# Reshaping a minibinder for a SipL SPOCS domain-containing protein

Target, a SipL SPOCS domain-containing protein from Kurthia zopfii (possibly one domain of it): MKVERSSLEIPAHIHTNIELEKEMHIPIGKILKAVTCTFNSEILLIIVPLDKIISLSKCEKLDGDFEIIGDFEVIEEIFNSTSTTKIYLDRSLFFQPEYYVLDWHVRMVRLVLLEEIIQSINFNAWVDFTE

Starting design, a minibinder of 94 residues: SDNFAAKDIMDEIDKVRDQIESAIYKKLNEGKGTFDSSFILEGKLLFLHVFFFVAPSEGEDWLVILYTVYNKKGDIVFYHPDEILVSDFLDLVN

Backbone model:
Amino acid sequence: MKVERSSLEIPAHIHTNIELEKEMHIPIGKILKAVTCTFNSEILLIIVPLDKIISLSKCEKLDGDFEIIGDFEVIEEIFNSTSTTKIYLDRSLFFQPEYYVLDWHVRMVRLVLLEEIIQSINFNAWVDFTE
Amino acid sequence: SDNFAAKDIMDEIDKVRDQIESAIYKKLNEGKGTFDSSFILEGKLLFLHVFFFVAPSEGEDWLVILYTVYNKKGDIVFYHPDEILVSDFLDLVN
Repeated sequence: MKVERSSLEIPAHIHTNIELEKEMHIPIGKILKAVTCTFNSEILLIIVPLDKIISLSKCEKLDGDFEIIGDFEVIEEIFNSTSTTKIYLDRSLFFQPEYYVLDWHVRMVRLVLLEEIIQSINFNAWVDFTE
Repeated sequence: SDNFAAKDIMDEIDKVRDQIESAIYKKLNEGKGTFDSSFILEGKLLFLHVFFFVAPSEGEDWLVILYTVYNKKGDIVFYHPDEILVSDFLDLVN
């Protein structure tokens, strides 16, 4: 059975993820983010839940130069992207069946099944980089 | 709202465990697949959707099995992720 999904407009008075959680009942742990990193000068995107952080101890075990650039939105374009940017899915995503894709620029949020994320994003590999 | 004990749902899933394992085995070379069934629990018709896939990691192949149970409205009333090495799965079913 397929879960029905719809996009919702974020009301104009809501400006933060905390306000979104309180007023629309969207837990921050169910929101996707993209952590942009470099590894040996190559740009990587790591898709993780918003409330997760990249573990320094896990990254220190990598054999190379790793740097975290910042947290970014997972926008709709990433789902069917043909970009050469390497995208990784973090194993912390397994623990929930669905996630919100949040786009503050257009003020929209959409609930997406984990199965859809796995099948729609052209990702390079699974990683285990969060705590 | 539907509020089911996780143990009761897992017991229903276990009734079709052999069918789930057979579906996985048939699709293992494709690296992903699904299995669907339904059952009645506490007078409510529920739908089991199993999505499974192979997630390679550091030279090892992991079978990830996602169990999701829906009510008739399409709400998720149960979710459980499971992981097993593909080699261990093959030992289990062979």

The site on the target was largely hydrophobic, taking in Phe94, Phe95, Pro97, Leu114, Ile118 and Trp126, along with the charged Arg91 and Glu115. The starting binder met it mainly through side chains on its second, third and fourth strands. All structures and binding effects described here were predicted by computation, and none was measured.

## Mutant 1

The binder received tyrosine in place of Phe47 and arginine in place of Pro81, and predicted affinity was essentially unchanged. On strand 2, Tyr47 gave up the contact with target Met1. On strand 4, Arg81 reached target Phe95 as well as Phe94, while binder Tyr79 stopped resting on both. These shifts may have cancelled out, and the starting design was kept.

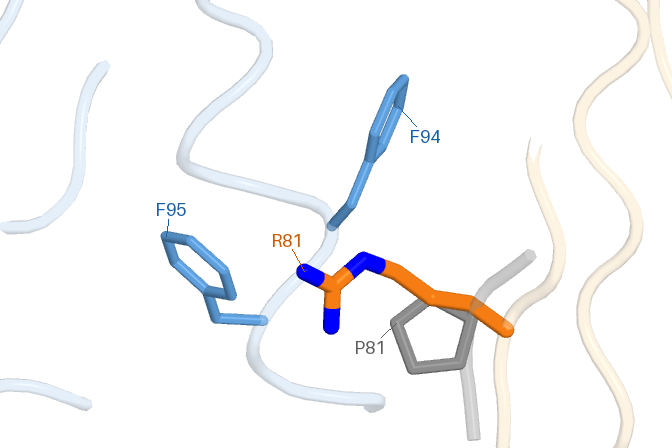
Arginine in place of Pro81 beside target Phe94 and Phe95, with the old side chain gray, the new one orange and target residues blue. Throughout, dashed lines are the polar contacts of just the one model drawn; some don't hold up in repeat predictions, and the text doesn't count them.

## Mutant 2

With tyrosine in place of Phe47 and valine in place of Leu66, this mutant underperformed the starting design in silico. The contact with target Met1 was lost again, and the shorter Val66, on strand 3, no longer reached target Leu114. Since Tyr47 had been tolerated in mutant 1, the valine was the likelier cause.

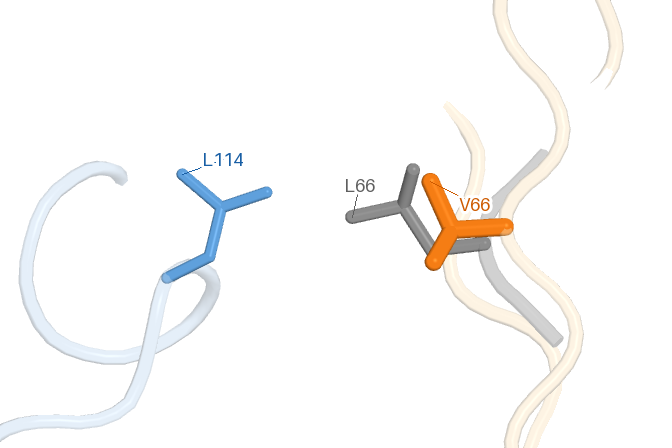
Valine in place of Leu66, with target Leu114.

## Mutant 3

Tyrosine in place of both Ser57 and Leu66 sharply decreased predicted affinity. Ser57, on strand 2, had only grazed target Arg91, whereas Tyr57 lay against target Trp126, Val127 and Asp128. Tyr66 touched target Phe94 and Ile118 in addition to Leu114. However, binder Phe53 lost target Trp126, so the bulky rings may have disturbed the existing fit.

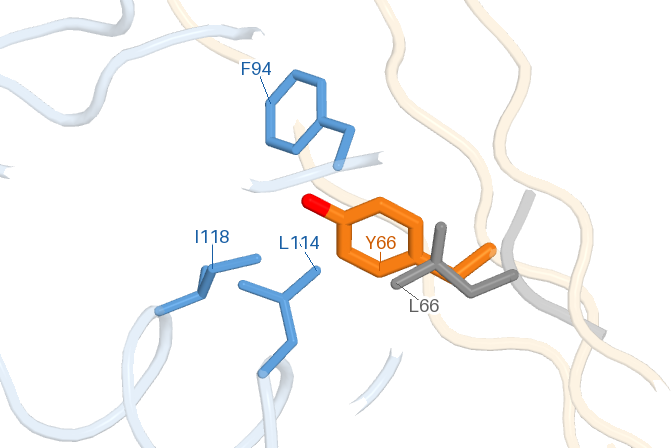
Tyrosine in place of Leu66, with target Phe94, Leu114 and Ile118.

## Mutant 4

Phenylalanine in place of Trp62 and asparagine in place of Glu83 left predicted affinity about level, and neither was kept. On strand 3, Phe62 settled against target Arg91 and Phe94, where tryptophan had merely brushed the arginine. On strand 4, neutral Asn83 lost the salt bridge to target Arg91 and the contact with Phe94. Better packing may have offset the missing charge pair.

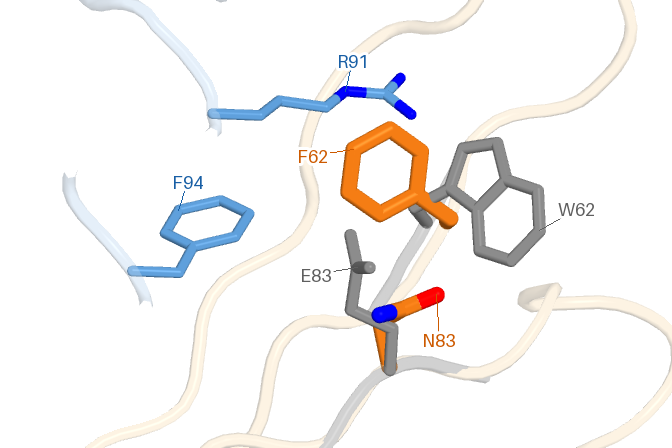
Phenylalanine in place of Trp62 and asparagine in place of Glu83, with target Arg91 and Phe94.

## Mutant 5

This mutant combined asparagine in place of Phe51, tryptophan in place of both Gly74 and Tyr79, and tyrosine in place of Pro81. It underperformed the starting design in silico. Trp74 and Tyr81 added target contacts, but small, polar Asn51 scarcely reached the target helix where phenylalanine had covered Glu115, Ile118 and Gln119. Trp79 also lacked tyrosine's hydrogen bond to the target's Phe94 backbone. Those losses plausibly outweighed the gains.

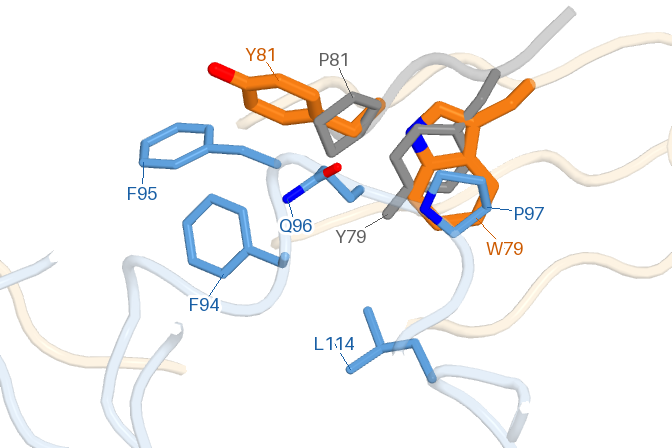
Tryptophan in place of Tyr79 and tyrosine in place of Pro81, with target Phe94 through Pro97 and Leu114.

## Mutant 6

This mutant combined aspartate in place of both Asn29 and Glu83, tryptophan in place of Tyr70, and glutamate in place of Asp82. It outperformed the starting design in silico, and all four substitutions were carried forward.

On strand 3, the larger ring of Trp70 kept target Met1 and exchanged Val3 for Leu113. Asp83 preserved the salt bridge to target Arg91, while binder residues 29 and 82 made no lasting target contact. Elsewhere, binder Pro56 met target Ala125 and formed a backbone-to-backbone hydrogen bond with Trp126. No single substitution could be credited.

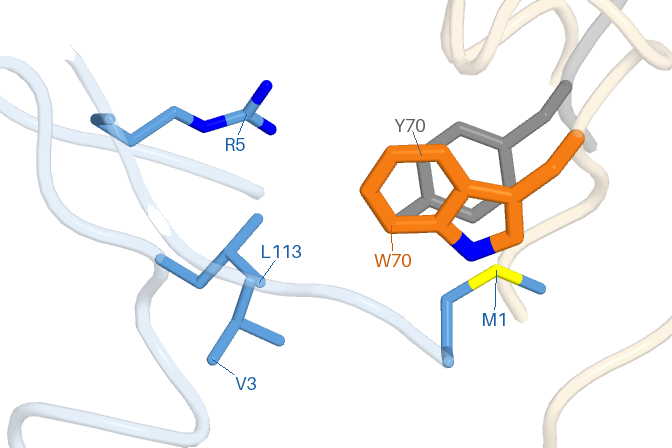
Tryptophan in place of Tyr70, with target Met1, Val3, Arg5 and Leu113.

## Mutant 7

Next came isoleucine in place of both Phe53 and Pro56, threonine in place of Tyr79, and tyrosine in place of Pro81. Predicted affinity decreased greatly relative to mutant 6, the best design so far, and the binder sat differently. Ile56 made backbone hydrogen bonds with target Trp126 and Asp128, but Ile53 lost target Ile118, Tyr81 lost target Phe94, and Thr79 let go of the target's whole Phe94 to Pro97 segment. Removing two aromatic anchors may have allowed the shift.

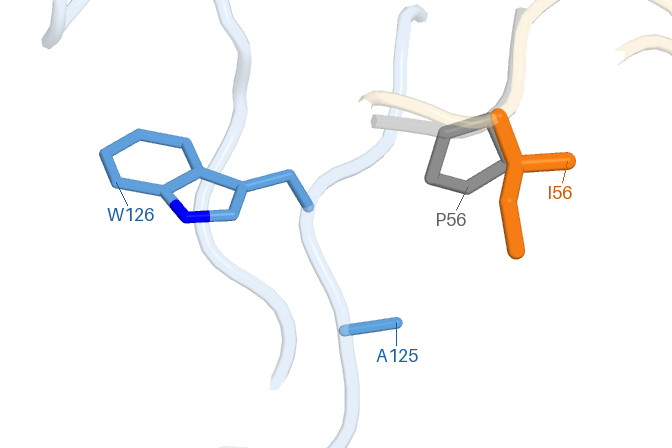
Isoleucine in place of Pro56, with target Ala125 and Trp126 and the old binder laid onto the new pose.

## Mutant 8

Carrying valine in place of Phe53, arginine in place of Trp62, isoleucine in place of Val64 and lysine in place of Tyr79, the binder heavily underperformed mutant 6 in silico. It could not be placed reliably, so its contacts were unknown. Phe53 had covered target Ile118 and Trp126, and Tyr79 target Phe94 through Pro97. A small valine and a charged lysine were probably poor replacements for those rings.

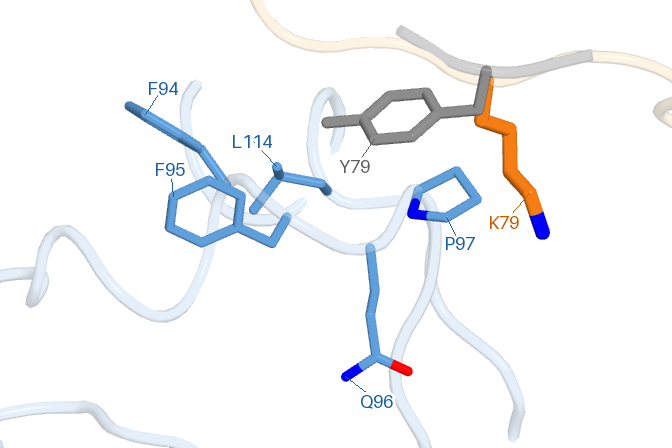
Lysine in place of Tyr79, laid onto the earlier design's pose, with target Phe94 through Pro97 and Leu114.

## Mutant 9

Phenylalanine in place of Leu66 and alanine in place of Tyr79 brought a steep decrease in predicted affinity. Ala79 retained only target Pro97 and lost the hydrogen bond to the Phe94 backbone. Phe66 spread from target Leu114 onto Phe95, Gln96 and Pro97, but covering that surface from another strand apparently could not replace the tyrosine.

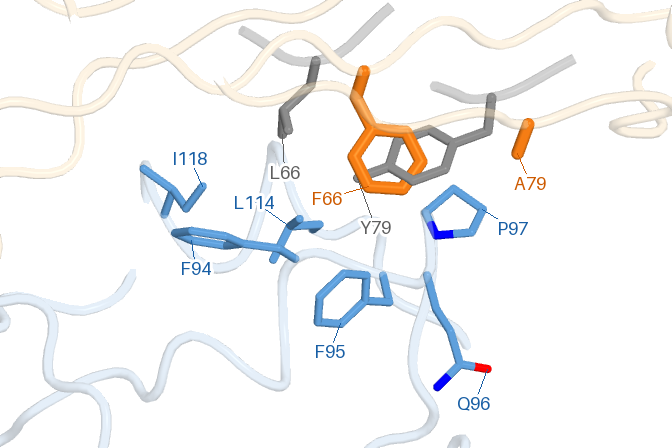
Alanine in place of Tyr79 and phenylalanine in place of Leu66, with target Phe94 through Pro97, Leu114 and Ile118.

## Mutant 10

The substitutions were lysine in place of Phe51, valine in place of Ala55, tryptophan in place of Val64 and threonine in place of Tyr79. The mutant underperformed by a wide margin in silico, with no dependable binding arrangement. It removed two rings from the interface and enlarged the small residues that had touched target Trp126 and Phe94, perhaps creating both gaps and crowding.

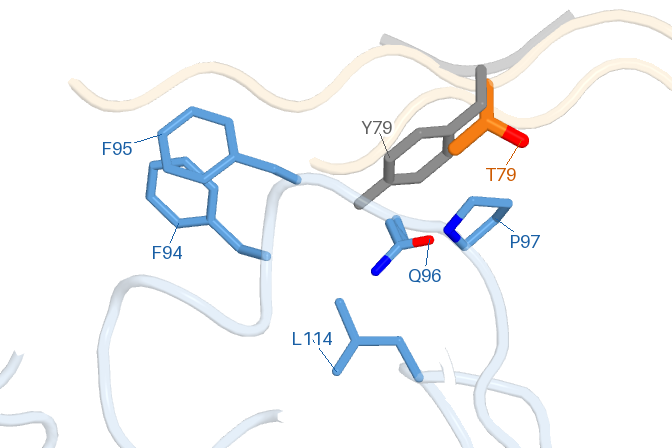
Threonine in place of Tyr79, laid onto the earlier design's pose, with target Phe94 through Pro97 and Leu114.

## Mutant 11

With valine in place of Tyr79 and glutamate in place of Asp83, predicted affinity decreased sharply. Glu83 still paired with target Arg91, but Val79 touched only target Pro97, and its side chain could offer no hydrogen bond. Binder Pro56 also lost its hold on target Ala125 and Trp126. The missing ring seemed the likelier cause, though it was not tested alone.

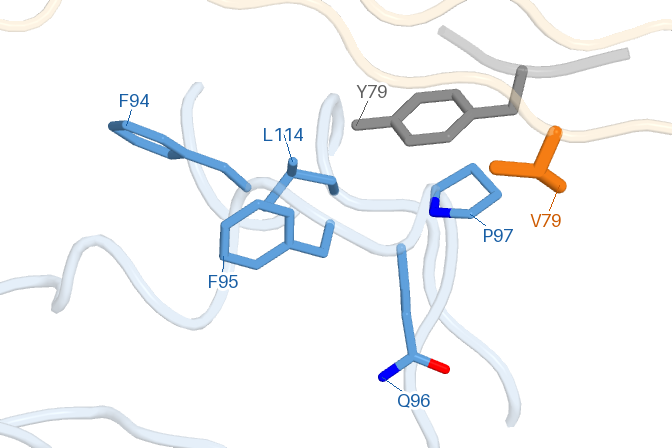
Valine in place of Tyr79, with target Phe94 through Pro97 and Leu114.

## Mutant 12

With arginine in place of Lys32 and histidine in place of Tyr79, predicted affinity increased over mutant 6, and both substitutions were carried forward. Arg32, on strand 1, only skimmed target Gln119, as lysine had. His79 no longer leaned on target Phe94 but kept the hydrogen bond to its backbone and the contacts with Phe95, Gln96 and Pro97. Binder Val64 and Asp83 newly reached target Trp126. A smaller ring that still donated a hydrogen bond may have let the strands settle more snugly.

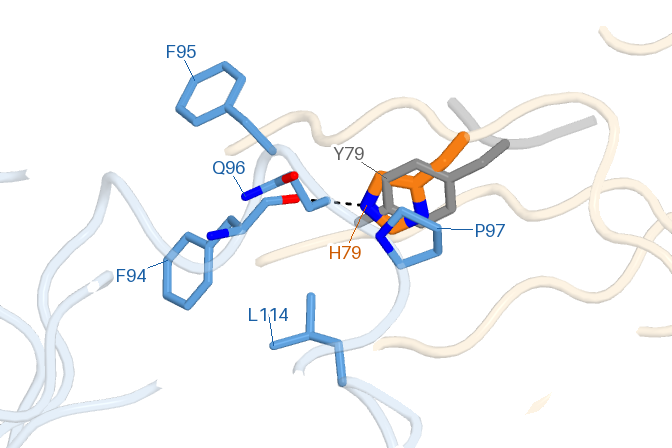
Histidine in place of Tyr79, with target Phe94 through Pro97 and Leu114.

## Mutant 13

The binder took arginine in place of Phe51, glutamate in place of both Val64 and Gly74, and leucine in place of Pro81. In silico it greatly underperformed mutant 12, now the best design so far, and its position on the target was uncertain. Phe51 had covered target Ile118, and Val64 had touched target Phe94 and Trp126. Burying charges against such nonpolar groups was probably costly.

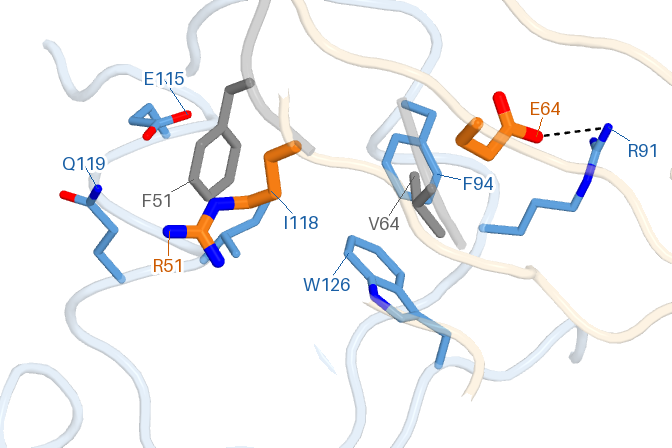
Arginine in place of Phe51 and glutamate in place of Val64, with target Arg91, Phe94, Glu115, Ile118, Gln119 and Trp126.

## Mutant 14

Phenylalanine in place of His49, histidine in place of Ala55, and valine in place of both Ser57 and Leu66 decreased predicted affinity drastically. No trustworthy complex emerged. His49 had hydrogen-bonded to target Glu115, and Ser57 to the target's Trp126 backbone, roles that nonpolar side chains could not fill. Altered packing at target Phe123 and Leu114 may have added to the cost.

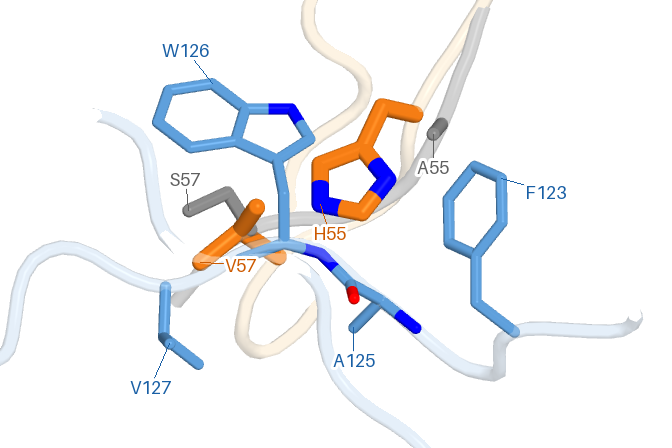
Histidine in place of Ala55 and valine in place of Ser57, laid onto the earlier design's pose, with target Phe123, Ala125, Trp126 and Val127.

## Mutant 15

This mutant carried leucine in place of Arg32, aspartate in place of Ser57, phenylalanine in place of Trp62 and lysine in place of Leu66. It strongly underperformed in silico, and its binding mode was unresolved. Ser57 and Trp62 had both touched target Trp126, and Leu66 had met target Leu114, so the new charges likely suited their surroundings poorly.

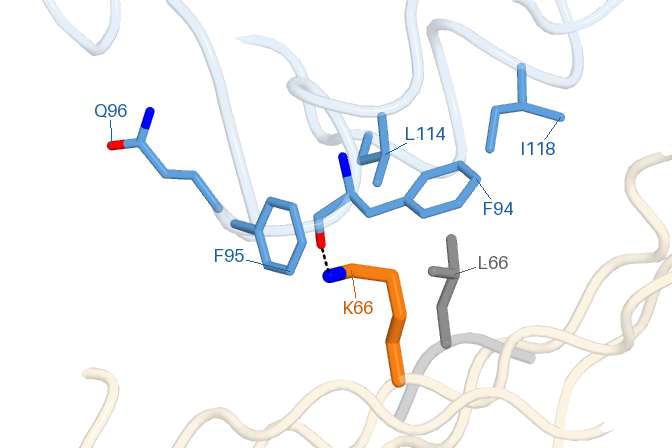
Lysine in place of Leu66, with target Phe94, Phe95, Gln96, Leu114 and Ile118.

## Mutant 16

The substitutions were methionine in place of Phe51, glycine in place of Ala55, leucine in place of Trp62 and serine in place of Gly74. Predicted affinity decreased steeply. Met51 kept phenylalanine's partners, but Gly55 lost target Phe123, Leu62 lost target Trp126, and Ser74 lacked the loop's backbone hydrogen bond to target Arg5. Binder Ser57 also released target Trp126, suggesting an accumulation of losses, even though binder Phe53 now reached that ring.

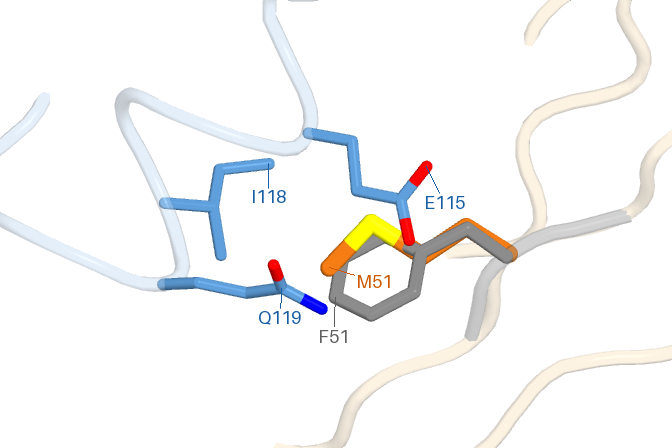
Methionine in place of Phe51, with target Glu115, Ile118 and Gln119.

## Mutant 17

Given asparagine in place of Ala5, lysine in place of Arg32, tyrosine in place of His79 and glutamate in place of Asp83, the binder underperformed mutant 12 in silico. Its Asn5 and Lys32 had little or no target contact. Tyr79 matched histidine's contacts, and Glu83 kept the salt bridge while moving from target Trp126 to Phe94. Binder Ser57 lost its hydrogen bond to target Trp126, but with packing both gained and lost elsewhere, the contacts gave no clear explanation.

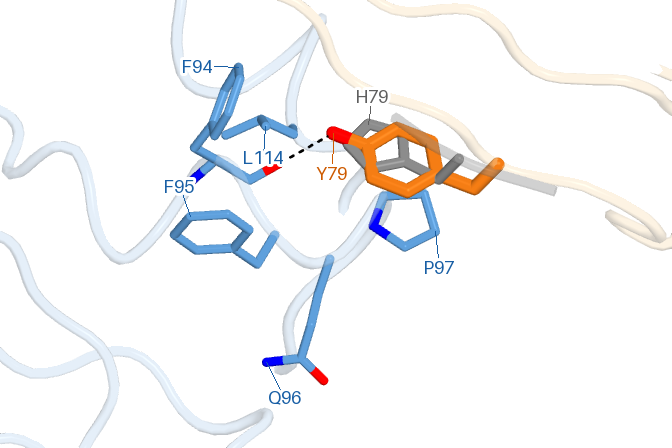
Tyrosine in place of His79, with target Phe94 through Pro97 and Leu114.

## Mutant 18

Tyrosine in place of Phe53, alanine in place of Pro56, isoleucine in place of Val64 and proline in place of Gly74 produced a large decrease in predicted affinity. Most contacts survived, although Ala56 no longer touched target Ala125 and binder Asp83 lost target Trp126. These modest differences did not account for the size of the drop.

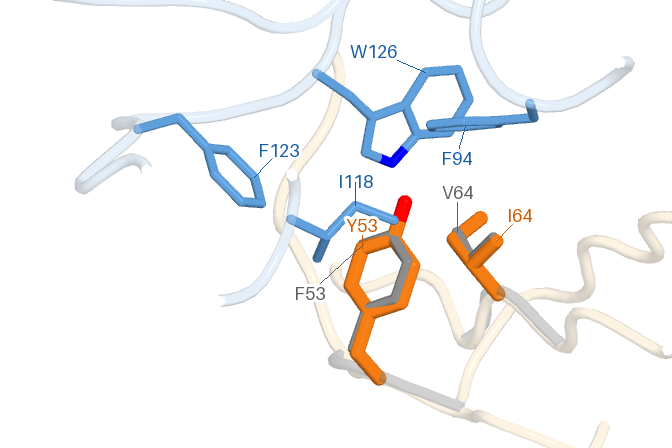
Tyrosine in place of Phe53 and isoleucine in place of Val64, with target Phe94, Ile118, Phe123 and Trp126.

## What this target wants from a binder

The best design overall was mutant 12, which far outperformed the start in silico and had a confidently predicted interface. It carried Asp29, Trp70, Glu82 and Asp83 from mutant 6, plus Arg32 and His79.

Final design: SDNFAAKDIMDEIDKVRDQIESAIYKKLDEGRGTFDSSFILEGKLLFLHVFFFVAPSEGEDWLVILYTVWNKKGDIVFHHPEDILVSDFLDLVN

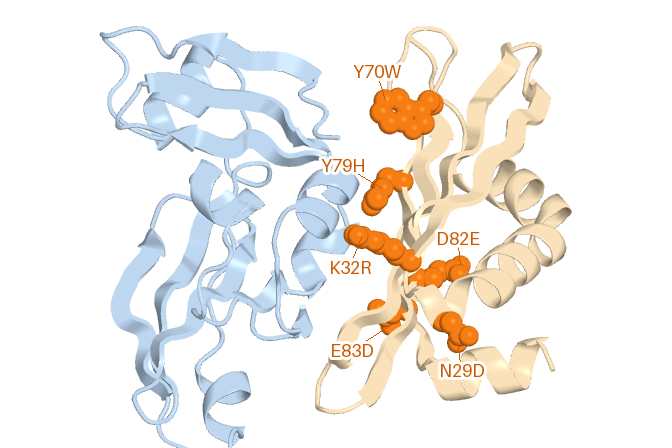
The whole final complex, with the target pale blue, the binder pale orange and side chains that differ from the start as orange spheres.

The predictions favored a hydrophobic center of well-matched side chains: binder Phe51 and Phe53 against target Ile118, Ala55 against Phe123, Val64 against Phe94, Trp62 against Trp126, and Leu66 against Leu114. At binder position 79, they favored a ring that covered target Phe95 through Pro97 while hydrogen-bonding to the Phe94 backbone, as histidine and tyrosine did.

Around that center, the favored design paired binder His49 with target Glu115 and binder Asp83 with target Arg91, although mutant 4 suggested that the salt bridge could be traded for packing. Binder Pro56 and Ser57 hydrogen-bonded to the target's Trp126 backbone, while the large ring of binder Trp70 and the backbone of Gly74 engaged target Arg5.

Because substitutions always came in groups, the lessons for single positions remained inferences. On the binder, the predictions argued against small or non-aromatic residues at 79, charges at 51, 64 or 66, and either shrinking or enlarging Leu66. They favored preserving fit and hydrogen bonds over adding bulk simply to touch more of the target.